# Nanobody mutants against a Paracoccus META domain-containing protein

The target was a META domain-containing protein from Paracoccus.

Target sequence: MTSWPKLIPLLLMSACSTPELPEAQRINGVDWILVEMDGLPWGADVSLRIDGDRLTGVGPCNAYAAAQAATPPGFAARGIEPTDLPCADSERRRAEAEYIDRLGRVEAMRRDGSRLVLTGPGTEMIFAKREARGDEVF

Starting nanobody (the binder), numbered sequentially like the target: EVQLVESGGGLVQTGDSLRLSCAASGSLSSDVIYAWFRQAPGKQRELVARVLNGGDTEYADFAKVRFTISRDTAKQTVYLQMSSLRPEDTAVYYCAVAQAIRIYWGQGTQVTVSS

Folding the sequences together gives this model.
Amino acid sequence: MTSWPKLIPLLLMSACSTPELPEAQRINGVDWILVEMDGLPWGADVSLRIDGDRLTGVGPCNAYAAAQAATPPGFAARGIEPTDLPCADSERRRAEAEYIDRLGRVEAMRRDGSRLVLTGPGTEMIFAKREARGDEVF
Amino acid sequence: EVQLVESGGGLVQTGDSLRLSCAASGSLSSDVIYAWFRQAPGKQRELVARVLNGGDTEYADFAKVRFTISRDTAKQTVYLQMSSLRPEDTAVYYCAVAQAIRIYWGQGTQVTVSS
Repeated sequence: MTSWPKLIPLLLMSACSTPELPEAQRINGVDWILVEMDGLPWGADVSLRIDGDRLTGVGPCNAYAAAQAATPPGFAARGIEPTDLPCADSERRRAEAEYIDRLGRVEAMRRDGSRLVLTGPGTEMIFAKREARGDEVF
Repeated sequence: EVQLVESGGGLVQTGDSLRLSCAASGSLSSDVIYAWFRQAPGKQRELVARVLNGGDTEYADFAKVRFTISRDTAKQTVYLQMSSLRPEDTAVYYCAVAQAIRIYWGQGTQVTVSS
């Protein structure tokens, strides 16, 4: 049995079939903060959290939720429903309305290093991870 | 189930200060909005102040100088420091917490400012 080069495939298959996703590559359960819209810095407070088929977050005026109706790397925010707190500041109202409209246009998501990138027709949003808030108090 | 309890209201004189507190029982998410509203007799409920998740604050015009909103996240508590109170500040003050699709409201605390 001097020519048996076939021992390798079995070992390689077993080693490659059980990946663990490091914390730095995870998208679900992360508190994402919007930092760029269409290549420009974004100044208003906006957050996004993705938990499988559920999206939640906070805009400048209101909290919101939606369904994630696509399978990764797809993204499809459907039924976006903000809460109904009054918001007197016109700049905050405009920023929130723009974010909600843009979120509804997103069709794909990817992790790019420590960032989450959402893209769709005429829309690119870049999110950064919120700084650690585990046991911290604000 | 989240429940909100206001405290700190009462009868005071024009020019006095009050500090309202609102404590949440139950688990809040990491992304919430805390707010204070008020409702005077025969008027619509109106925003007094809110604090956004990033720490940014918004005040109604009547509150910008005289009122301060703050929070203590470890206690899940929001505060409203009211100073230079006037009879027109007489109202029931409500705290609110917004998260996901829900707004939780407290029962309200009466503030009465006599001349």

All structures and binding outcomes below were computed, and none was measured experimentally.

## CDR1 and its partners in the other loops

The binder mutation Asp31Gln was predicted to stabilize the complex greatly. The original aspartate formed a salt bridge with target Arg130 but lay close to the target's own Asp31. Glutamine gave up the salt bridge, kept a hydrogen bond to target Ser47, added one to target Asp31, and rested against target Arg49, Thr56 and Gly57. Replacing charge repulsion with a hydrogen bond probably explained the gain, and the mutation was carried forward.

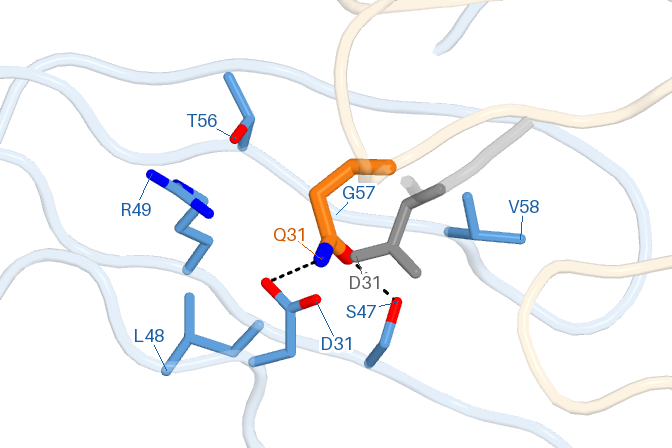
Asp31Gln near target Asp31, Ser47 and Arg49, with the old side chain in gray, the new one in orange and target residues in blue. Only one of the repeated predictions is pictured each time, with dashes for its possible hydrogen bonds; a bond that most other predictions lack is treated as absent in the text.

With Gln31Ala, Gln99Met and Ile101Lys together, the modelled interface deteriorated sharply. Alanine could not make the glutamine's hydrogen bonds and touched only target Gly57. In CDR3, Met99 remained at the edge of the interface, and Lys101 lay against target Glu81 as isoleucine had. The lost hydrogen bonds were a plausible cause, although no mutation was isolated.

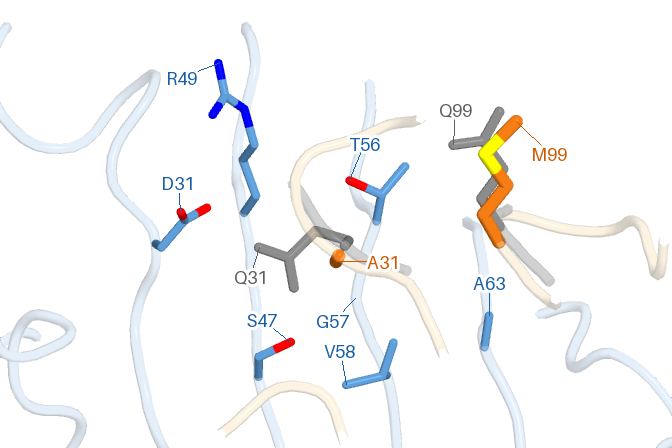
Gln31Ala and Gln99Met, with target Asp31, Ser47, Gly57 and Ala63.

The mutant combining Gly55Tyr, Ala98Phe and Ile101Val was predicted to bind far worse. It could not be placed reliably on the target. Previously, the backbone of Gly55 in CDR2 had hydrogen-bonded to target Asp45, Ala98 had sat against target Thr83 and Leu85, and Ile101 had met target Glu81. Either new aromatic ring might have crowded the interface, but this remained conjecture.

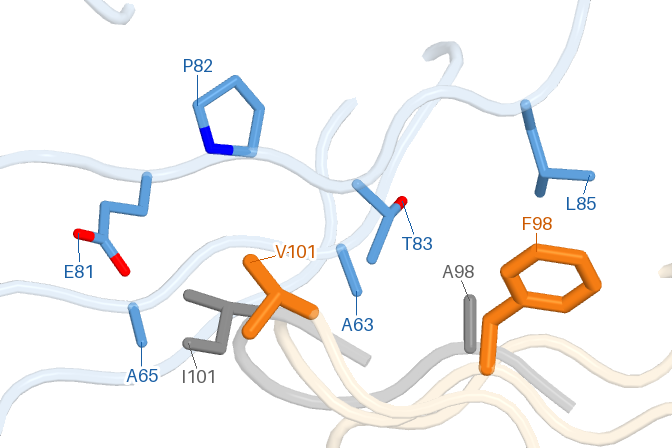
Ala98Phe and Ile101Val near target Glu81, Thr83 and Leu85.

Ser30Ala, in CDR1, was predicted to destabilize the complex severely. The serine had hydrogen-bonded to target Asp31 and Arg49, whereas alanine made no lasting contact, and some CDR2 contacts also disappeared. Since the two side chains differ only by a hydroxyl, that group appeared to help anchor the loop.

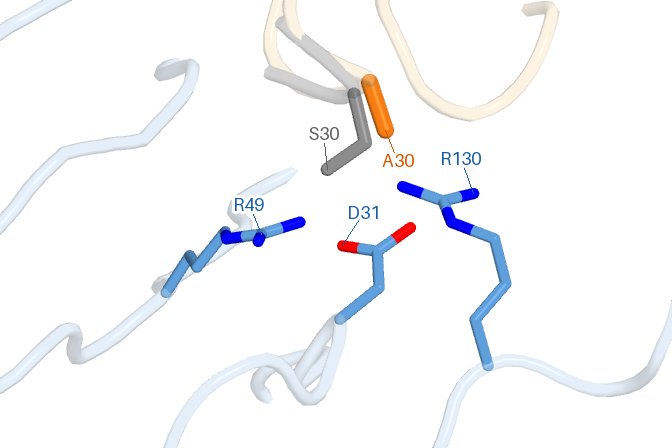
Ser30Ala beside target Asp31, Arg49 and Arg130.

## The CDR2 and CDR3 contact surfaces

Gln99Ser, in CDR3, gave a much poorer modelled interface. No dependable binding arrangement emerged, even though the glutamine had only grazed target Ala63. That contact did not explain the result; the glutamine may instead have supported the shape of the loop.

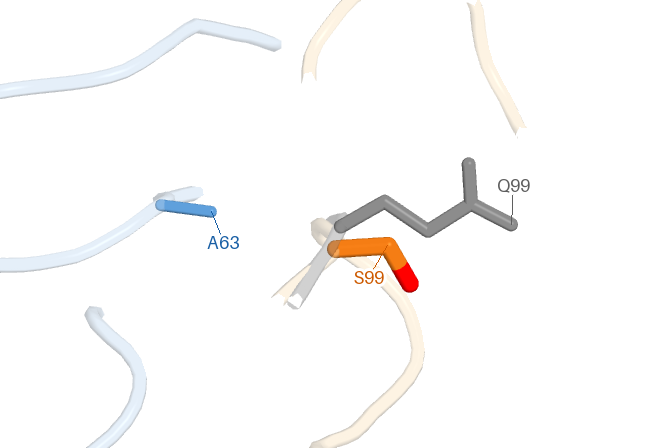
Gln99Ser and target Ala63.

The modelled interface improved greatly with the CDR2 mutations Leu52Asp, Gly54Leu and Glu58Gln. Gly54 had offered a backbone hydrogen bond to target Asp45, whereas leucine lay against target Ile33, Asp45 and Arg130. The other changes looked less favorable. Asp52 lost the old leucine's contacts with target Val58 and Pro60 and put a negative charge beside target Asp45, while Gln58 touched target Arg92 without the former salt bridge. The added nonpolar surface at position 54 was a plausible contributor, but the effects were not separated, and all three mutations were carried forward.

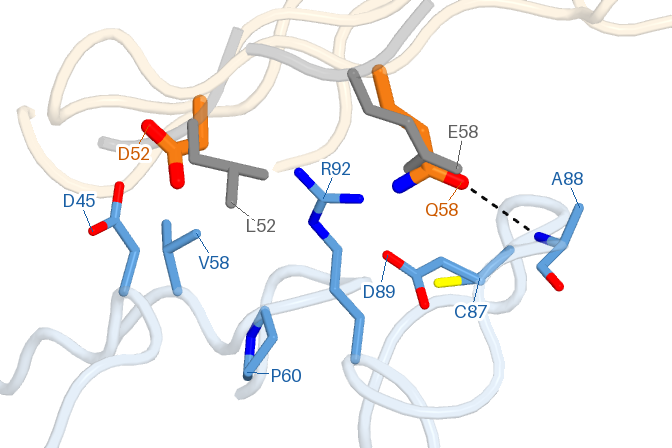
Leu52Asp and Glu58Gln, with target Asp45, Val58, Pro60 and Arg92.

Ile103Leu, in CDR3, was predicted to bind much worse than the best design so far. Isoleucine had reached target Thr83, Asp84 and Leu85, but leucine met only Leu85. These side chains have the same size and differ in where they branch, suggesting that shape mattered here.

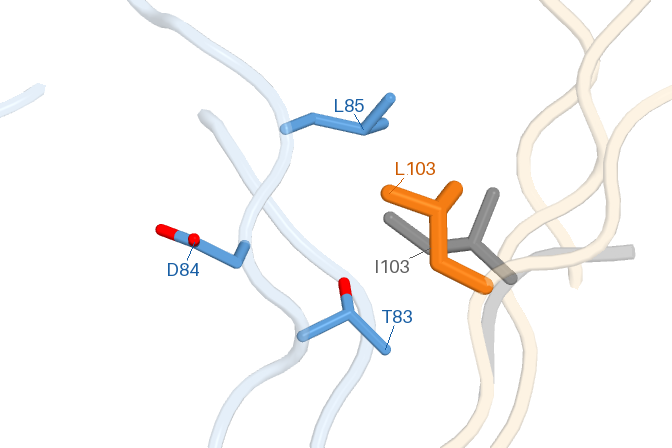
Ile103Leu next to target Thr83, Asp84 and Leu85.

A large predicted destabilization followed Leu54Lys. The leucine's contacts with target Ile33, Asp45 and Arg130 vanished, lysine found no stable partner, and the binder shifted. Although target Asp45 might have attracted a positive charge, target Arg130 would have repelled it, and the site seemed better suited to a nonpolar side chain.

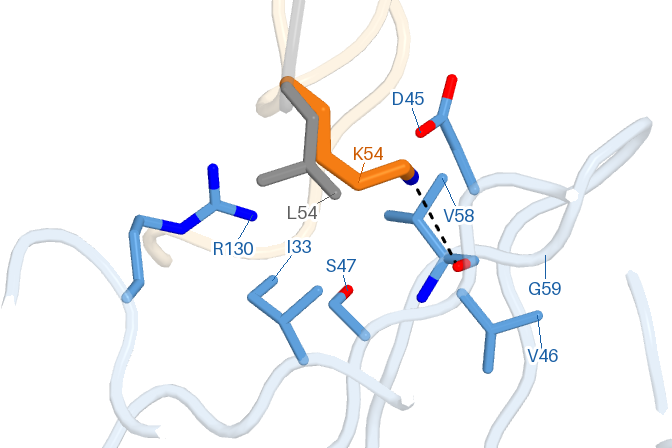
Leu54Lys near target Ile33, Asp45 and Arg130.

Arg102Asp left the modelled interface essentially unchanged and was not retained. Both side chains merely brushed target Thr83. Tolerance of a charge reversal suggested that this CDR3 side chain contributed little to the interface.

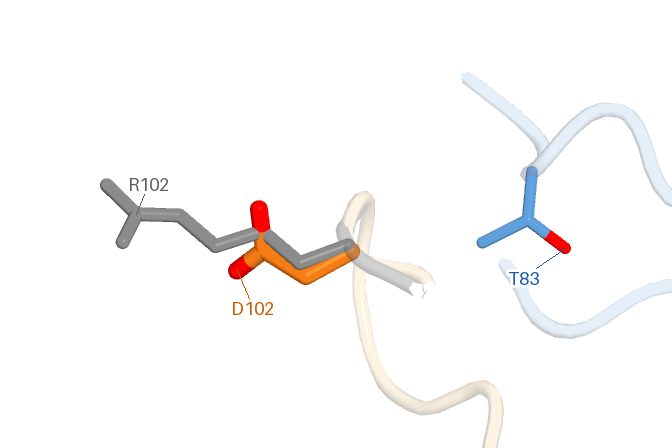
Arg102Asp and target Thr83.

Ile103Met was predicted to bind about as well as the best design so far, which kept its isoleucine. Like leucine, methionine touched target Leu85 but lost Thr83 and Asp84. Those losses therefore could not by themselves explain the leucine result. The flexible, unbranched methionine may have adapted to a space that leucine fitted poorly.

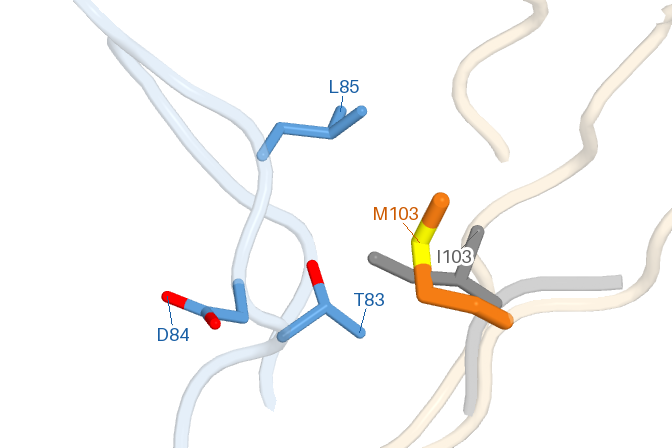
Ile103Met next to target Thr83, Asp84 and Leu85.

With Ile101Pro, the modelled interface improved. Proline preserved the contact with target Glu81, while the neighboring binder residue Ala100 gained contacts with target Ala63, Tyr64 and Ala65. Because proline restricts the backbone, it may have held CDR3 in a shape that brought Ala100 against this strand. The mutation was carried forward.

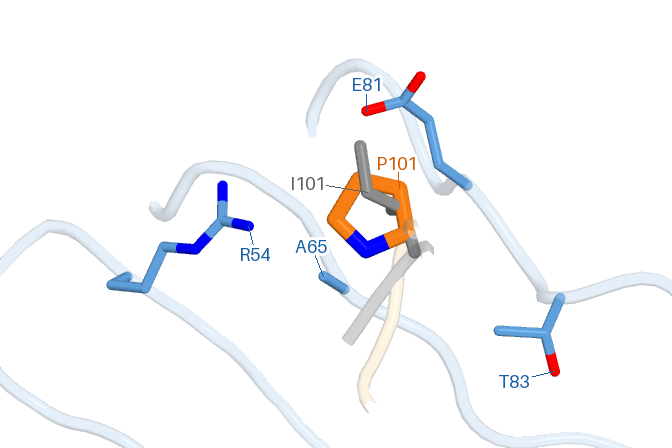
Ile101Pro, with target Arg54, Ala65, Glu81 and Thr83.

## The surface around target Ser47 and Arg92

Together, Gln31Asp, Leu54Glu and Arg102Gly were predicted to destabilize the complex greatly. The binder adopted a different orientation, in which positions 31 and 54 had no persistent contacts and Gly102 skimmed target Trp42, Gly43 and Ala44 instead of Thr83. In the former orientation, the new acids would have lain near target Asp31 and Asp45. Repulsion there was consistent with earlier mutants, though not isolated in this one.

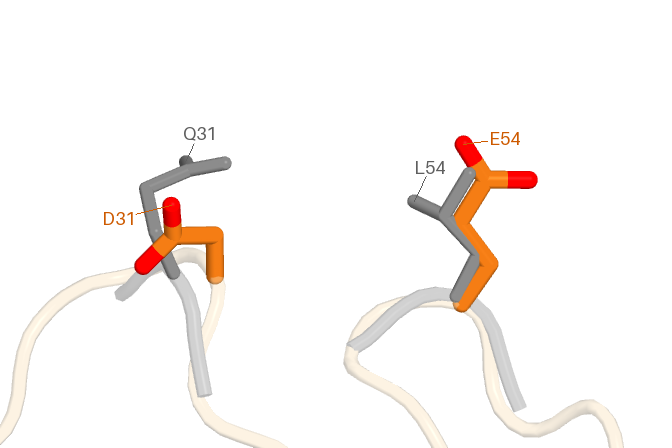
Gln31Asp and Leu54Glu, with the old binder laid onto the new pose and no target residue close enough to be drawn.

The combination of Gln31Phe, Asn53Leu and Gln58Asp was predicted to bind worse. Phenylalanine spread across target Asp31, Ile33, Ser47, Leu48, Arg49 and Gly57 but lacked the glutamine's hydrogen bonds. Leu53 touched target Arg130 but lost the asparagine's hydrogen bonds to target Ser47 and Arg130. Asp58 exchanged a hydrogen bond to the backbone of target Pro60 for a salt bridge with target Arg92. The new contacts apparently did not fully compensate for the lost ones.

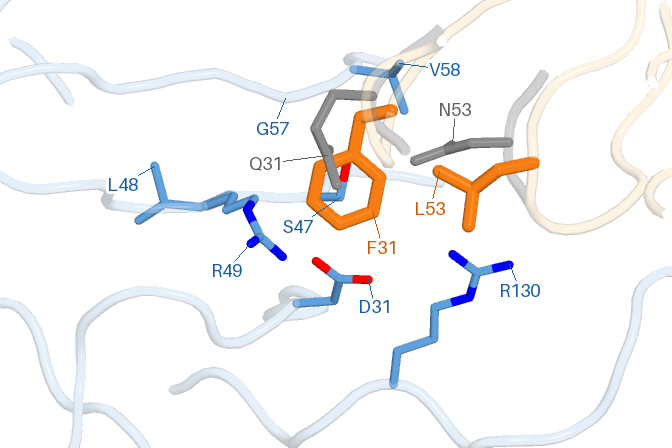
Gln31Phe and Asn53Leu, with target Asp31, Ser47, Arg49 and Arg130.

Asp56Tyr, in CDR2, made no appreciable difference to predicted binding and was not kept. The aspartate had formed a salt bridge with target Arg92 while sitting near the like charge of target Asp45. Tyrosine removed both interactions and lay against that arginine, with which binder Gln58 lost contact. The gains and losses may have cancelled.

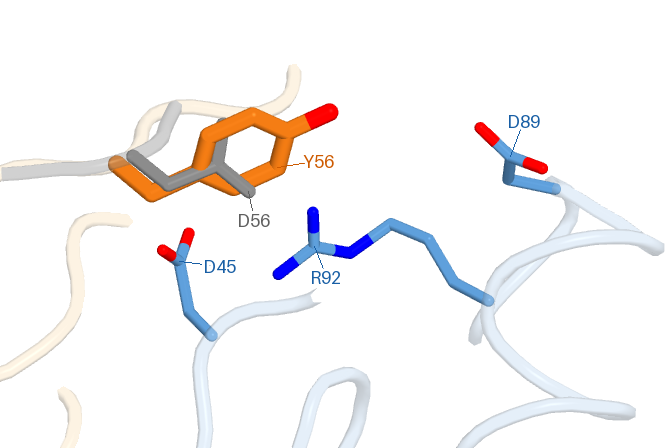
Asp56Tyr among target Asp45, Asp89 and Arg92.

With Gln31Phe alone, the modelled interface deteriorated markedly. The ring covered much the same surface as glutamine but made no hydrogen bonds. Binder Ser30 also lost its hydrogen bond to target Asp31, as did binder Asn53 to target Ser47. This polar patch thus seemed to need hydrogen-bonding partners more than bulk. The milder predicted loss in the earlier triple mutant suggested that Asn53Leu, Gln58Asp or both had partly compensated.

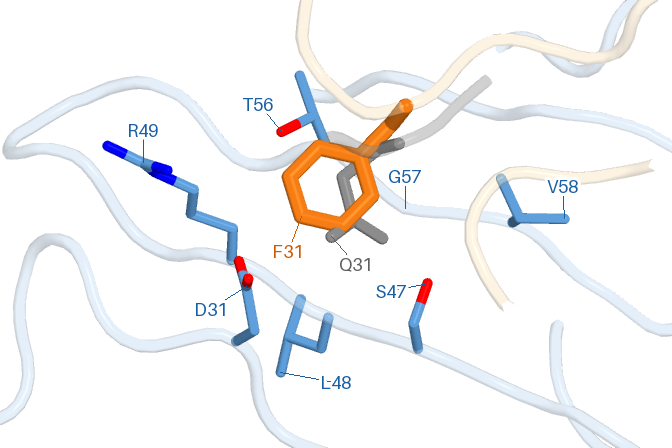
Gln31Phe, with target Asp31, Ser47, Arg49 and Val58.

## CDR3 and the region from target Cys61 to Pro86

Far worse binding was predicted for the mutant carrying Arg50Gly, Ala100Asp and Pro101Ser. It yielded no trustworthy position on the target. Arg50, in CDR2, had hydrogen-bonded to the backbones of target Cys61 and Pro86 and leaned against target Leu85, which a glycine side chain could not reproduce. Ala100Asp put a charge where alanine had met target Ala63, Tyr64 and Ala65, and Pro101Ser removed the proline's constraint. Any of these could have contributed.

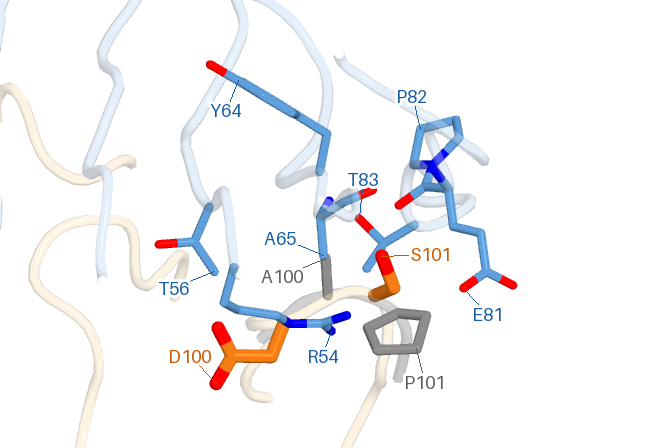
Ala100Asp and Pro101Ser laid onto the earlier design's pose, with target Tyr64, Ala65 and Glu81.

Asp52Asn, Ala98Phe and Pro101Asp were jointly predicted to destabilize the complex substantially. Asn52 replaced the repulsion with target Asp45 by a hydrogen bond, Phe98 touched target Thr83 and Leu85 as alanine had, and Asp101 left target Glu81 for a salt bridge with target Arg54. However, binder Ala100 lost target Ala63, and binder Ile103 lost target Thr83 and Leu85. A disturbed CDR3, from the larger ring or the missing proline, may have outweighed the new polar interactions.

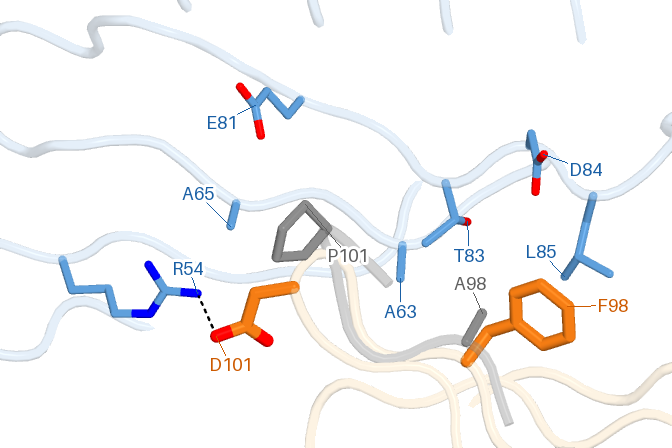
Ala98Phe and Pro101Asp, with target Arg54, Glu81, Thr83 and Leu85.

## The overall interface

The best design overall carried Asp31Gln, Leu52Asp, Gly54Leu, Glu58Gln and Ile101Pro. It was predicted to bind far better than the starting nanobody, and its interface was modelled with confidence.

Final sequence: EVQLVESGGGLVQTGDSLRLSCAASGSLSSQVIYAWFRQAPGKQRELVARVDNLGDTQYADFAKVRFTISRDTAKQTVYLQMSSLRPEDTAVYYCAVAQAPRIYWGQGTQVTVSS

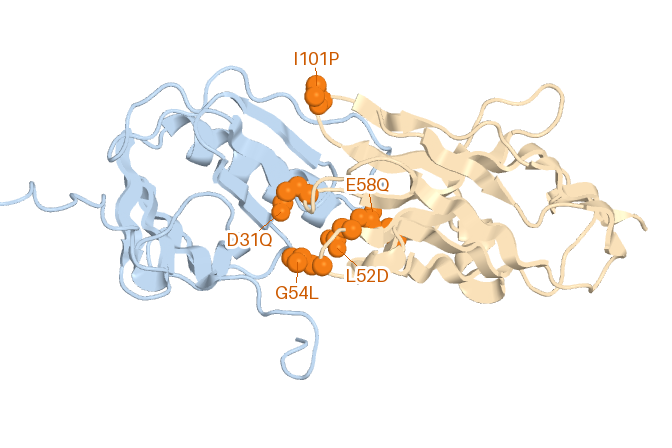
The whole final complex, with the target in pale blue, the binder in pale orange and the side chains that differ from the start as orange spheres.

In CDR1, the predictions favored neutral hydrogen-bonding side chains facing target Asp31 and Ser47: serine at binder position 30 and glutamine at 31. In CDR2, they favored nonpolar leucine at 54, against target Ile33, Asp45 and Arg130. In CDR3, they favored glutamine at 99, proline at 101 and isoleucine or methionine at 103, beside target Leu85.

Binder Arg50 and Asn53 supplied further hydrogen bonds, and the small Ala98 and Ala100 lay close against the target, but these were changed only in combinations. Binder Ile33, Phe37 and Leu47 covered target Leu85 and Pro86 and were never varied. Positions 56 and 102 tolerated the single substitutions tried, while the separate value of Asp52 and Gln58 remained unknown.

The predictions argued against removing the hydroxyl at binder position 30 or placing an acid or aromatic ring at 31, a charge at 54, serine at 99 or leucine at 103. Phenylalanine at 98 was also suspect, though never tested alone. Overall, they favored preserving the CDR1 hydrogen bonds and the close fit of CDR2 and CDR3 over adding bulk or salt bridges.